The target was a ubiquinone biosynthesis protein from Decapoda, possibly a single domain of it.

Target sequence: MNRVTHFTELLNCFHIALRAGPRRGMRTTSLVLSQEQPSHDNTSTESPDAEDVESFATGSAEDAEDELRNSILDAALPFVHSYGWSQDALAQGAESLGYSGMAHGMFPGGGVDLVNHFYTLCNHKLQLSLEEQVKEAQGNPELKKGTTAFIASAVEERLRMNIEYIDSWHRALALHASPLNVQNSLHNLGTLVDHVWYYAGDRTTDFNWYTKRGILAAVYKSTEIYMLQDKSEDFQDSWAFMNRRLSDVHSVGKCAQSSQKFMGIVRDVSVAGLSTALNILGMNGRVR

Starting minibinder sequence: DFDLFDFFFFYFFFFFFTYYFFKKNGKMNGKEERRFLGVHSRFLEFIIRFAERERERRERERE

Backbone model:
């Protein structure tokens, strides 16, 4: 109940900043929490897999269609350079495999389905790479990295997979986070974040699990956006930006015993920056 | 100096923490979720356009 009220308050702050511009005056009164409880809980992840020992023949037909769909998606990726993140790229992928005329019905999202596939593919590639890195470090302690260095390396490795498509990546981002696909985009990002923290093995963090997910998601996404305008050699400015953000988080994390103060600081900075961004939009004459 | 990209980092942290925390804990009903995600999608659209404009500006400066 309190969490629902707290969420509504956060949402209202966000709405005010989106509408009002640079007005800051909302005074927070002291906290008088006449609540009883809650004992809180812990982070917990759960093992999903029910024991499905049976694989029926009917499941075989769906597996074959999924395999075909993935084959066409894979074949379409090189065509992005010529056709963009589009149904046309999918059609060319299907045609290259001899399935002329099938792409339209198989990919109702069009370019969105292709972008979703690319994100999933790259997340999987990273997961395999991180697994191998951890195995190698177990055999050679000199290869072990501290948590921050491991995260920076993992995020850079993942973001480098986008470089092949950097010239059209702004379009992929727009499709991936479109209103009809934003839940999938958050799932893709959450999976990436979970994989990185899992292989980092960090038990010394100053933050709870949701804070750690939010941090890494923010590092990844803000750096991904920064790369759209980075003209430096080998994206060196982007990696410097990323490392400054990781340093900022580390400094704030040392104060995280006051989690409410930390969230208050994050809220205030976010509201101020959002107001600034909306003023820039207002200069373009269209806010909504 | 304050760079708008620094702000985008903190905005993303605020958004992702809020979404993952409240979504995972079942404290966000469908109406609240649609509203929250809708605001995010619109702001992300602005962020992408801003980054494109910055790329163009930097290209002009290199001339």
């Amino acid at each position: 109940m309190n969490r629902v009220t707290h969420f509504t308050e956060l949402l209202n702050c966000f709405h005010i900043a989106l509408r009002a511009g640079p007005r800051r005056g909302m005074r927070t009164t002291s906290l008088v929490l006449s609540q009883e409880q809650p004992s809180h809980d812990n982070t917990s992840t759960e093992s999903p897999d029910a024991e499905d020992v049976e694989s029926f023949a009917t499941g075989s037909a769906e597996d074959a269609e999924d395999e075909l769909r993935n084959s066409i998606l894979d074949a379409a990726l090189p065509f992005v350079h010529s056709y963009g993140w589009s149904q046309d790229a999918l059609a060319q992928g299907a045609e290259s495999l001899g399935y002329s005329g099938m792409a339209h019905g198989m990919f109702p999202g069009g370019g969105v389905d292709l972008v979703n596939h690319f994100y999933t593919l790259c997340n999987h590639k990273l997961q395999l790479s991180l697994e191998e890195q951890v195995k190698e470090a177990q055999g050679n302690p000199e290869l072990k990295k501290g948590t921050t260095a491991f995260i920076a390396s993992a995020v850079e490795e993942r973001l480098r997979m986008n470089i092949e498509y950097i010239d059209s990546w702004h379009r992929a981002l727009a499709l991936h986070a479109s209103p009809l696909n934003v839940q999938n985009s958050l799932h893709n990002l959450g999976t990436l974040v979970d994989h990185v923290w899992y292989y980092a093995g960090d038990r010394t963090t100053d933050f709870n699990w949701y804070t750690k997910r939010g941090i890494l998601a923010a590092v990844y996404k803000s750096t991904e956006i920064y790369m759209l305008q980075d003209k430096s050699e080998d994206f060196q400015d982007s990696w410097a930006f990323m490392n400054r953000r990781l340093s900022d988080v580390h400094s704030v994390g040392k104060c995280a015993q006051s989690s409410q103060k930390f969230m208050g600081i994050v809220r205030d900075v976010s509201v101020a920056g959002l107001s600034t961004a909306l003023n820039i939009l207002g200069m373009n004459g269209r806010v909504r | 100096d304050f760079d708008l990209f620094d702000f985008f980092f903190f905005y993303f942290f605020f958004f992702f923490f809020t979404y993952y925390f409240f979504k995972k804990n079942g404290k966000m009903n469908g109406k609240e979720e649609r509203r929250f995600l809708g605001v995010h999608s619109r702001f992300l659209e602005f962020i992408i356009r801003f980054a494109e404009r910055e790329r163009e500006r930097r290209e002009r400066e290199r001339e």

All structures and outcomes here were computed, and none was checked by experiment.

## Design 1: F17Y, F21E, R58N

In the binder's first helix, F17 lay against target Y210, T211 and M263, and F21 also touched Y210. R58, in the second helix, hydrogen-bonded to target Q229.

The predicted effect was strongly negative, so the starting sequence remained the working design. The binder could no longer be placed reliably. Putting a charge where a ring had met Y210 may have been costly, but the edits were not tested separately.

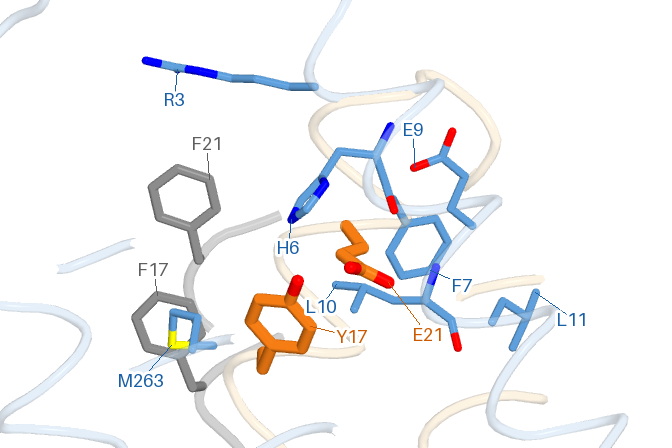
F17Y and F21E overlaid on the earlier pose, with old side chains gray, new ones orange, and target residues including F7, L10 and M263 blue. In every panel, a dashed line is a polar contact in that particular model; only those that persist from model to model count as bonds in the text.

## Design 2: F5L, F36L, S41M

Binder F5 nestled among target I225, Y226, Q229 and F241, while F36 had no regular partner. Binder S41 hydrogen-bonded to the backbone of target A177 and touched P179.

This design came out far behind in the prediction, and its position on the target was uncertain. Leucine may have underfilled the F5 site, though the other edits could have contributed.

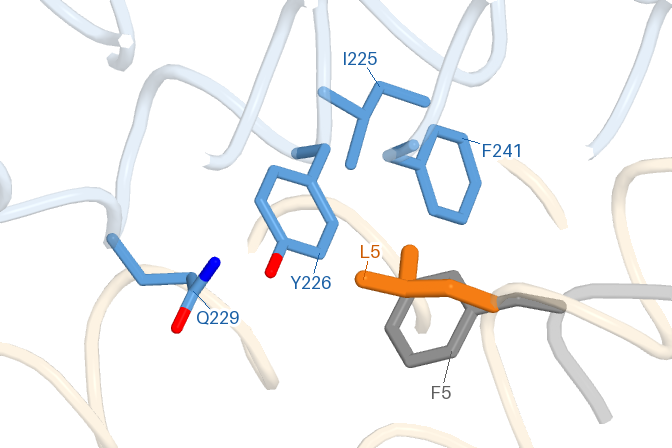
F5L among target I225, Y226, Q229 and F241.

## Design 3: F7L, F16L, K24V

Along the first helix, binder F7 grazed target G273, F16 covered target L186, L189, A217, A218 and K221, and K24 leaned on target Y210.

The combination was computed to be highly unfavorable. L16 kept only L189 and A217, L7 found no lasting partner, and V24 still met Y210. The binder shifted, and its E52 lost a hydrogen bond to target H170. The smaller footprint at position 16 was a plausible cause.

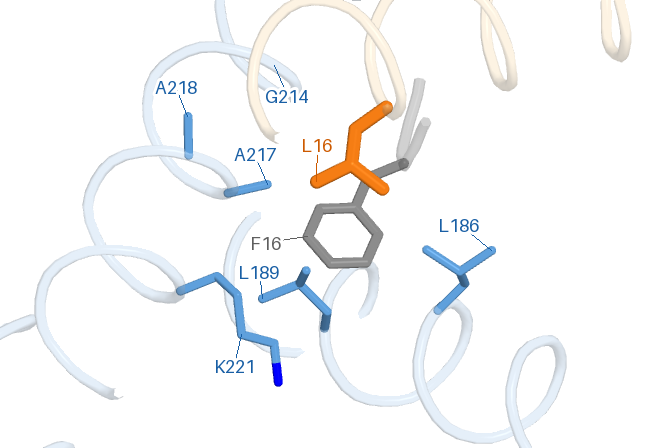
F16L beside target L186, L189, A217, A218 and K221.

## Design 4: V39I

This edit added one carbon to V39, a second-helix residue with no consistent target contact.

The prediction was essentially unchanged, and the edit was not kept. I39 reached target V271 and L274, and in the adjusted pose binder F7, F14 and F43 met target L281, F14 and L278, respectively. The extra hydrophobic contacts brought no evident benefit.

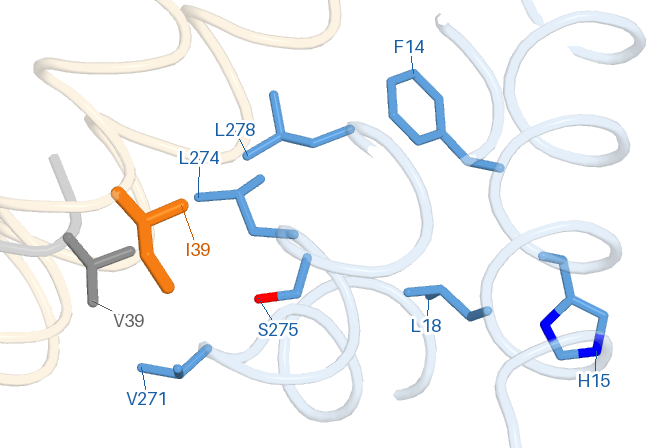
V39I near target V271, L274, S275 and L278.

## Design 5: M28L, E33L, I48A

M28 sat in the binder's loop without a stable partner. On the second helix, E33 hydrogen-bonded to target Q183, and I48 rested on target H170, L173 and A174.

By the score, this design was far inferior, and no dependable pose emerged. Trimming isoleucine to alanine probably removed useful hydrophobic surface, although its share of the loss was unknown.

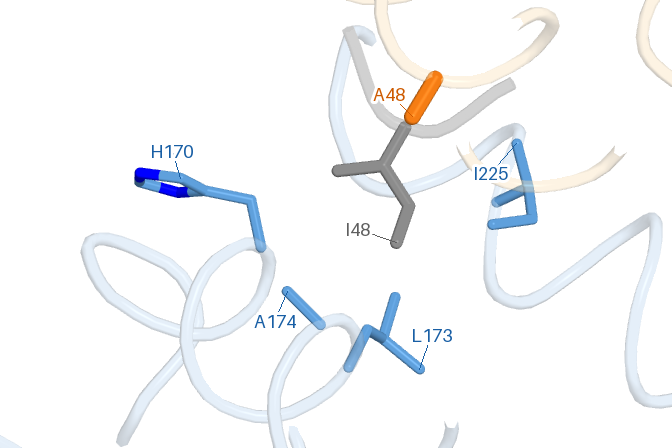
I48A overlaid on the earlier pose, with target H170, L173, A174 and I225.

## Design 6: F7S, F15M, F22L

Three first-helix phenylalanines were replaced. Binder F7 had brushed target G273, F15 had touched target L186, and F22 had made no persistent contact.

The predicted effect was large and negative. S7 still brushed G273, L22 stayed free, and M15 lost L186. As the binder moved, its F16 exchanged target A218 and K221 for R213. Even lightly engaged rings may have helped to seat this helix.

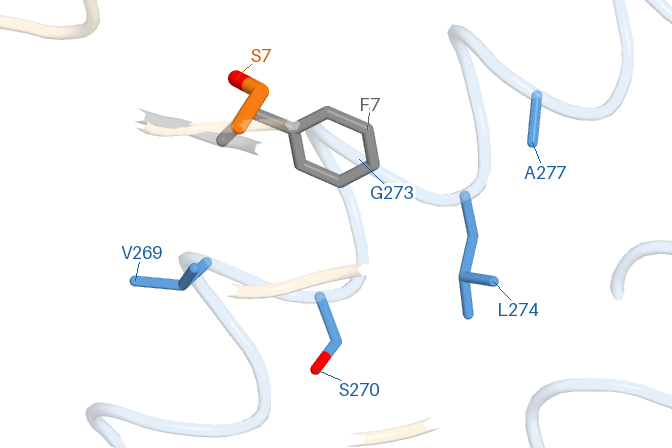
F7S near target S270, G273, L274 and A277.

## Design 7: F22L, E33D, R58E

Binder F22 had no settled partner, whereas E33 and R58 hydrogen-bonded to target Q183 and Q229, respectively.

The design fell far behind the working design in the prediction, leaving no trustworthy pose to inspect. The shorter aspartate might have missed Q183, and reversing the charge at position 58 also removed a hydrogen-bond donor, but either explanation was conjecture.

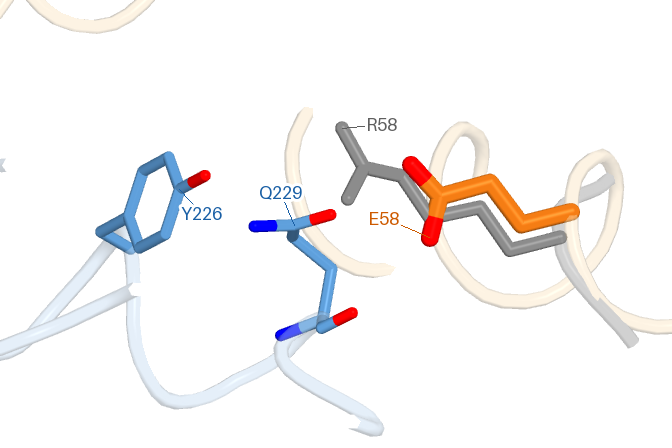
R58E overlaid on the earlier pose, with target Y226 and Q229.

## Design 8: F5W, F46H, I48W

Binder F5 occupied the patch formed by target I225, Y226, Q229 and F241. On the second helix, F46 touched target I280 and L281, and I48 touched target H170, L173 and A174.

These edits were computed to be very unfavorable. W5 kept the same partners, but H46 lost I280 and W48 lost L173, while binder L44 slipped off target A177. The tryptophans may have been too bulky for the original fit, and histidine too polar for its aliphatic neighbors.

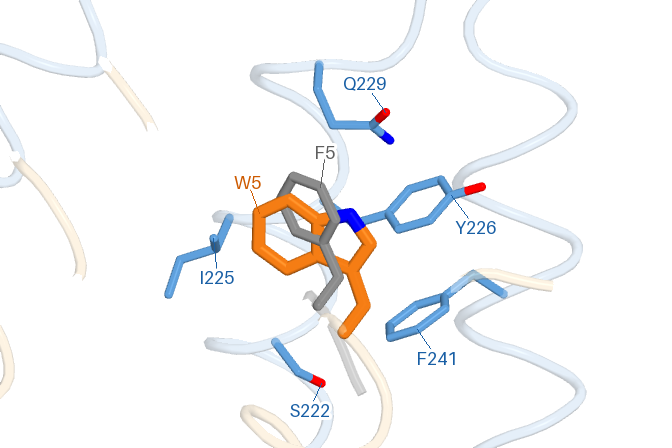
F5W against target S222, I225, Y226, Q229 and F241.

## Design 9: F9R, F22L, E32M

Binder F9 pressed against target A218, V219, S222, R245 and V249. Neither F22 nor E32 engaged the target consistently.

The result was greatly inferior by the score, and the binder's placement became unreliable. A likely contributor was the arginine, which brought a positive charge to a largely nonpolar site beside target R245.

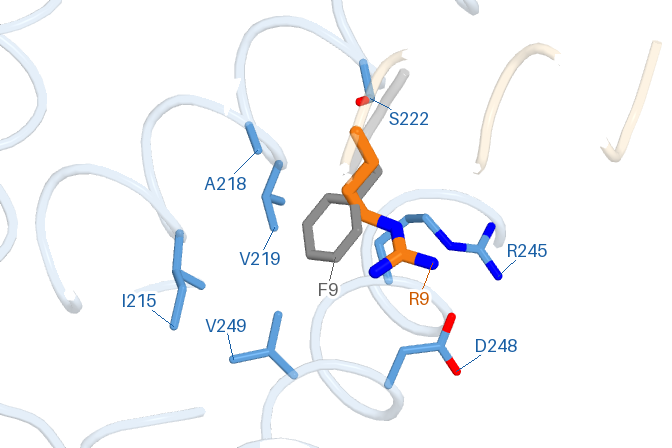
F9R among target A218, V219, S222, R245 and V249.

## Design 10: F8L

This edit shrank F8, a first-helix residue that had no sustained contact with the target.

It came out behind in the prediction. L8 reached target I225 and binder F14 met target F14, but the pose changed and binder F9 lost target S222. The disturbance around F9 may have outweighed the new contacts.

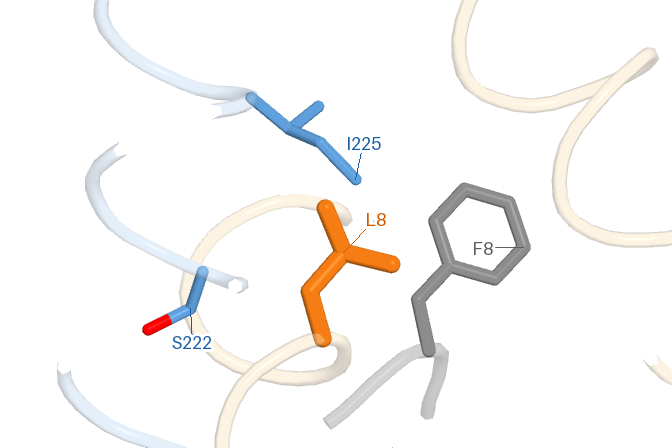
F8L beside target S222 and I225.

## Design 11: Y20N

Binder Y20, late in the first helix, hydrogen-bonded to the backbone of target L186 and G190 and lay against G190 and R213.

The predicted effect was positive, and Y20N entered the working design. N20 only skimmed target Y210 and R213. In the shifted pose, binder F14 gained target F14, while binder F16 lost target A218. These contacts did not explain the gain, though removing the large ring perhaps let the helix settle more comfortably.

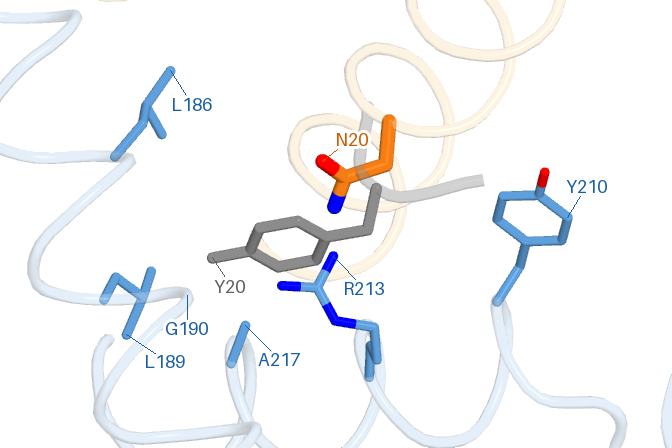
Y20N with target L186, G190, Y210 and R213.

## Design 12: E45L

With N20 in place, leucine replaced E45, a second-helix residue lacking a regular target partner.

The score stayed about level, and the working design was unchanged. L45 touched target A174, but binder F14 and F17 lost target V266 and M263, respectively. A small gain on one helix may have been offset on the other.

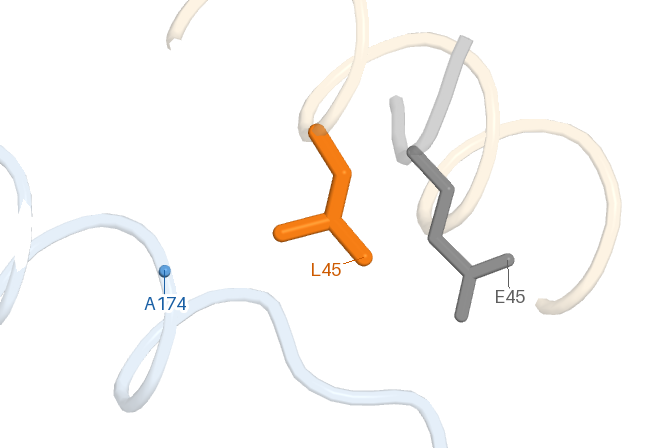
E45L next to target A174.

## Design 13: F10W, E33L, S41M

In the working design, F10 had no stable target contact. Binder E33 hydrogen-bonded to target Q183, and S41 bonded to the backbone of target A177 while touching P179.

Together the edits were computed to be roughly neutral, and none was kept. W10 met target F7, L33 only grazed Q183, and M41 lay on target P179 and V182, while binder L44 lost A177. Both hydrogen bonds seemed dispensable here, possibly because new packing compensated. That hinted that S41M and E33L were not the main problems in designs 2 and 5, although the surrounding sequence differed.

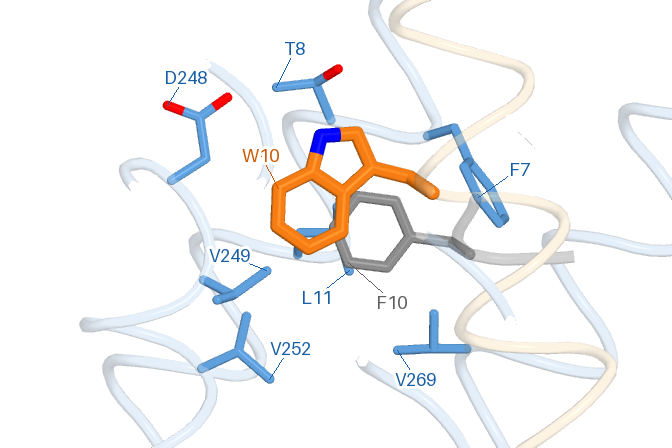
F10W near target F7, L11, D248 and V252.

## Design 14: F2D, L44E, E45L

F2, near the binder's N terminus, had no consistent partner, and neither did E45. Binder L44 rested on target A177.

This design came out ahead in the prediction, and all three edits joined Y20N in the working design. D2 touched target Y226 and formed a salt bridge with R244. E44 kept A177 and paired with target K221, while L45 met target A174. The pose also adjusted: binder F8 gained target K221, S222 and I225, F12 gave up the latter two, and F16 lost target L189.

Since E45L alone had been neutral, the acids facing basic target residues were the likelier source of the gain, though neither was tested alone.

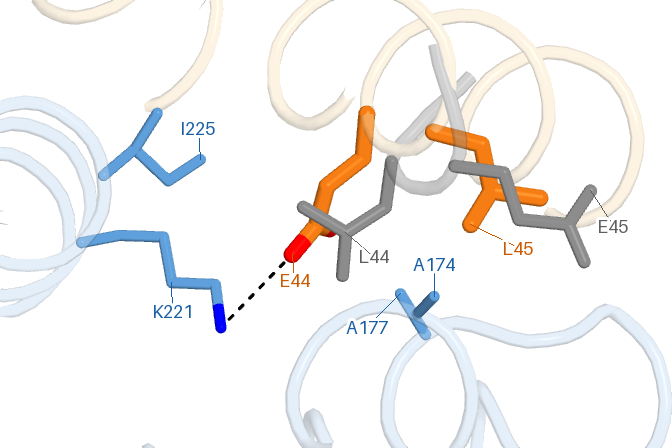
L44E and E45L with target A174, A177, K221 and I225.

## Design 15: K27L

This edit removed the charge of K27, a binder loop residue with no lasting target contact.

The predicted effect was negligible, so lysine stayed. L27 likewise found no partner. With a shift in pose, binder F16 gained target L189 and G214, and S41 gained target V182. Meanwhile binder F8 lost target K221 and S222, and F10 lost target D248. These exchanges apparently balanced out.

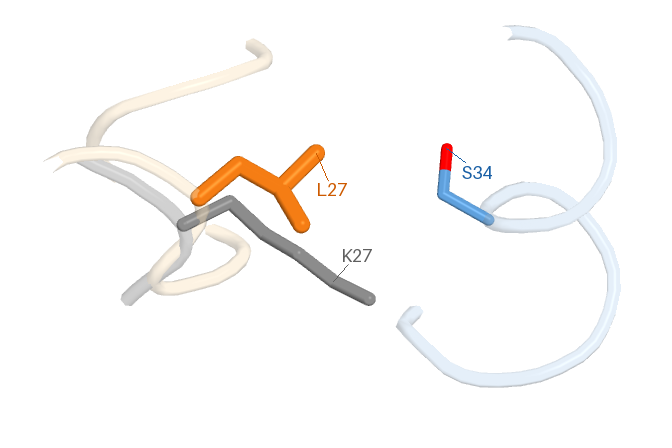
K27L near target S34, with the old binder overlaid on the new pose.

## The final design and what the predictions favored

Design 14 was the best overall. It carried F2D, Y20N, L44E and E45L, was superior to the start by the score, and had a confidently predicted interface.

Final sequence: DDDLFDFFFFYFFFFFFTYNFFKKNGKMNGKEERRFLGVHSRFELFIIRFAERERERRERERE

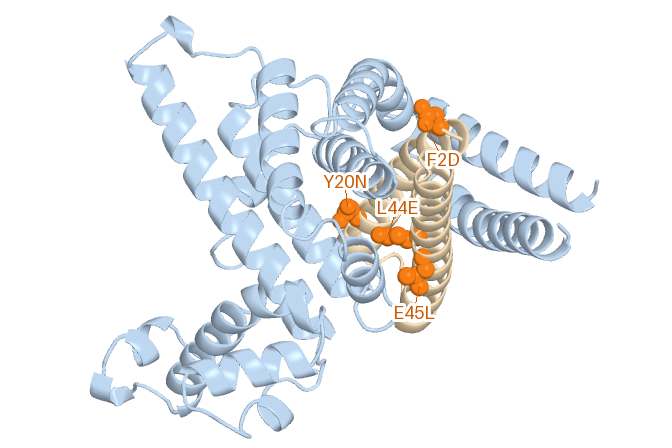
The final complex, with the target pale blue, the binder pale orange, and side chains that differ from the start as orange spheres.

The predictions favored a binder with a broad aromatic face on its first helix. F5 covered the target patch around I225, Y226 and F241, while F9, F12, F13 and F16 lined the target helix from T211 to S222, and F17 and F21 met target Y210 and M263. On the second helix, a medium-sized hydrophobic residue, I48, fitted against target H170 and L173.

Around this core, the favored design offered complementary charges. Binder D2, D6, E44 and E59 paired with target R244, R245, K221 and K231, respectively, and binder R55 paired with target D167. At binder position 20, the small polar asparagine was preferred to tyrosine, and in the final model it hydrogen-bonded to target R213.

The predictions argued against shrinking or charging the core phenylalanines, enlarging F5, or greatly resizing I48, although that evidence came from combined edits. Extra hydrophobic contact at binder position 39 or 45 did little alone. For stronger predicted binding, the best-supported approach was to preserve the aromatic core, keep asparagine at position 20, and place acidic side chains within reach of the target's bordering arginines and lysines.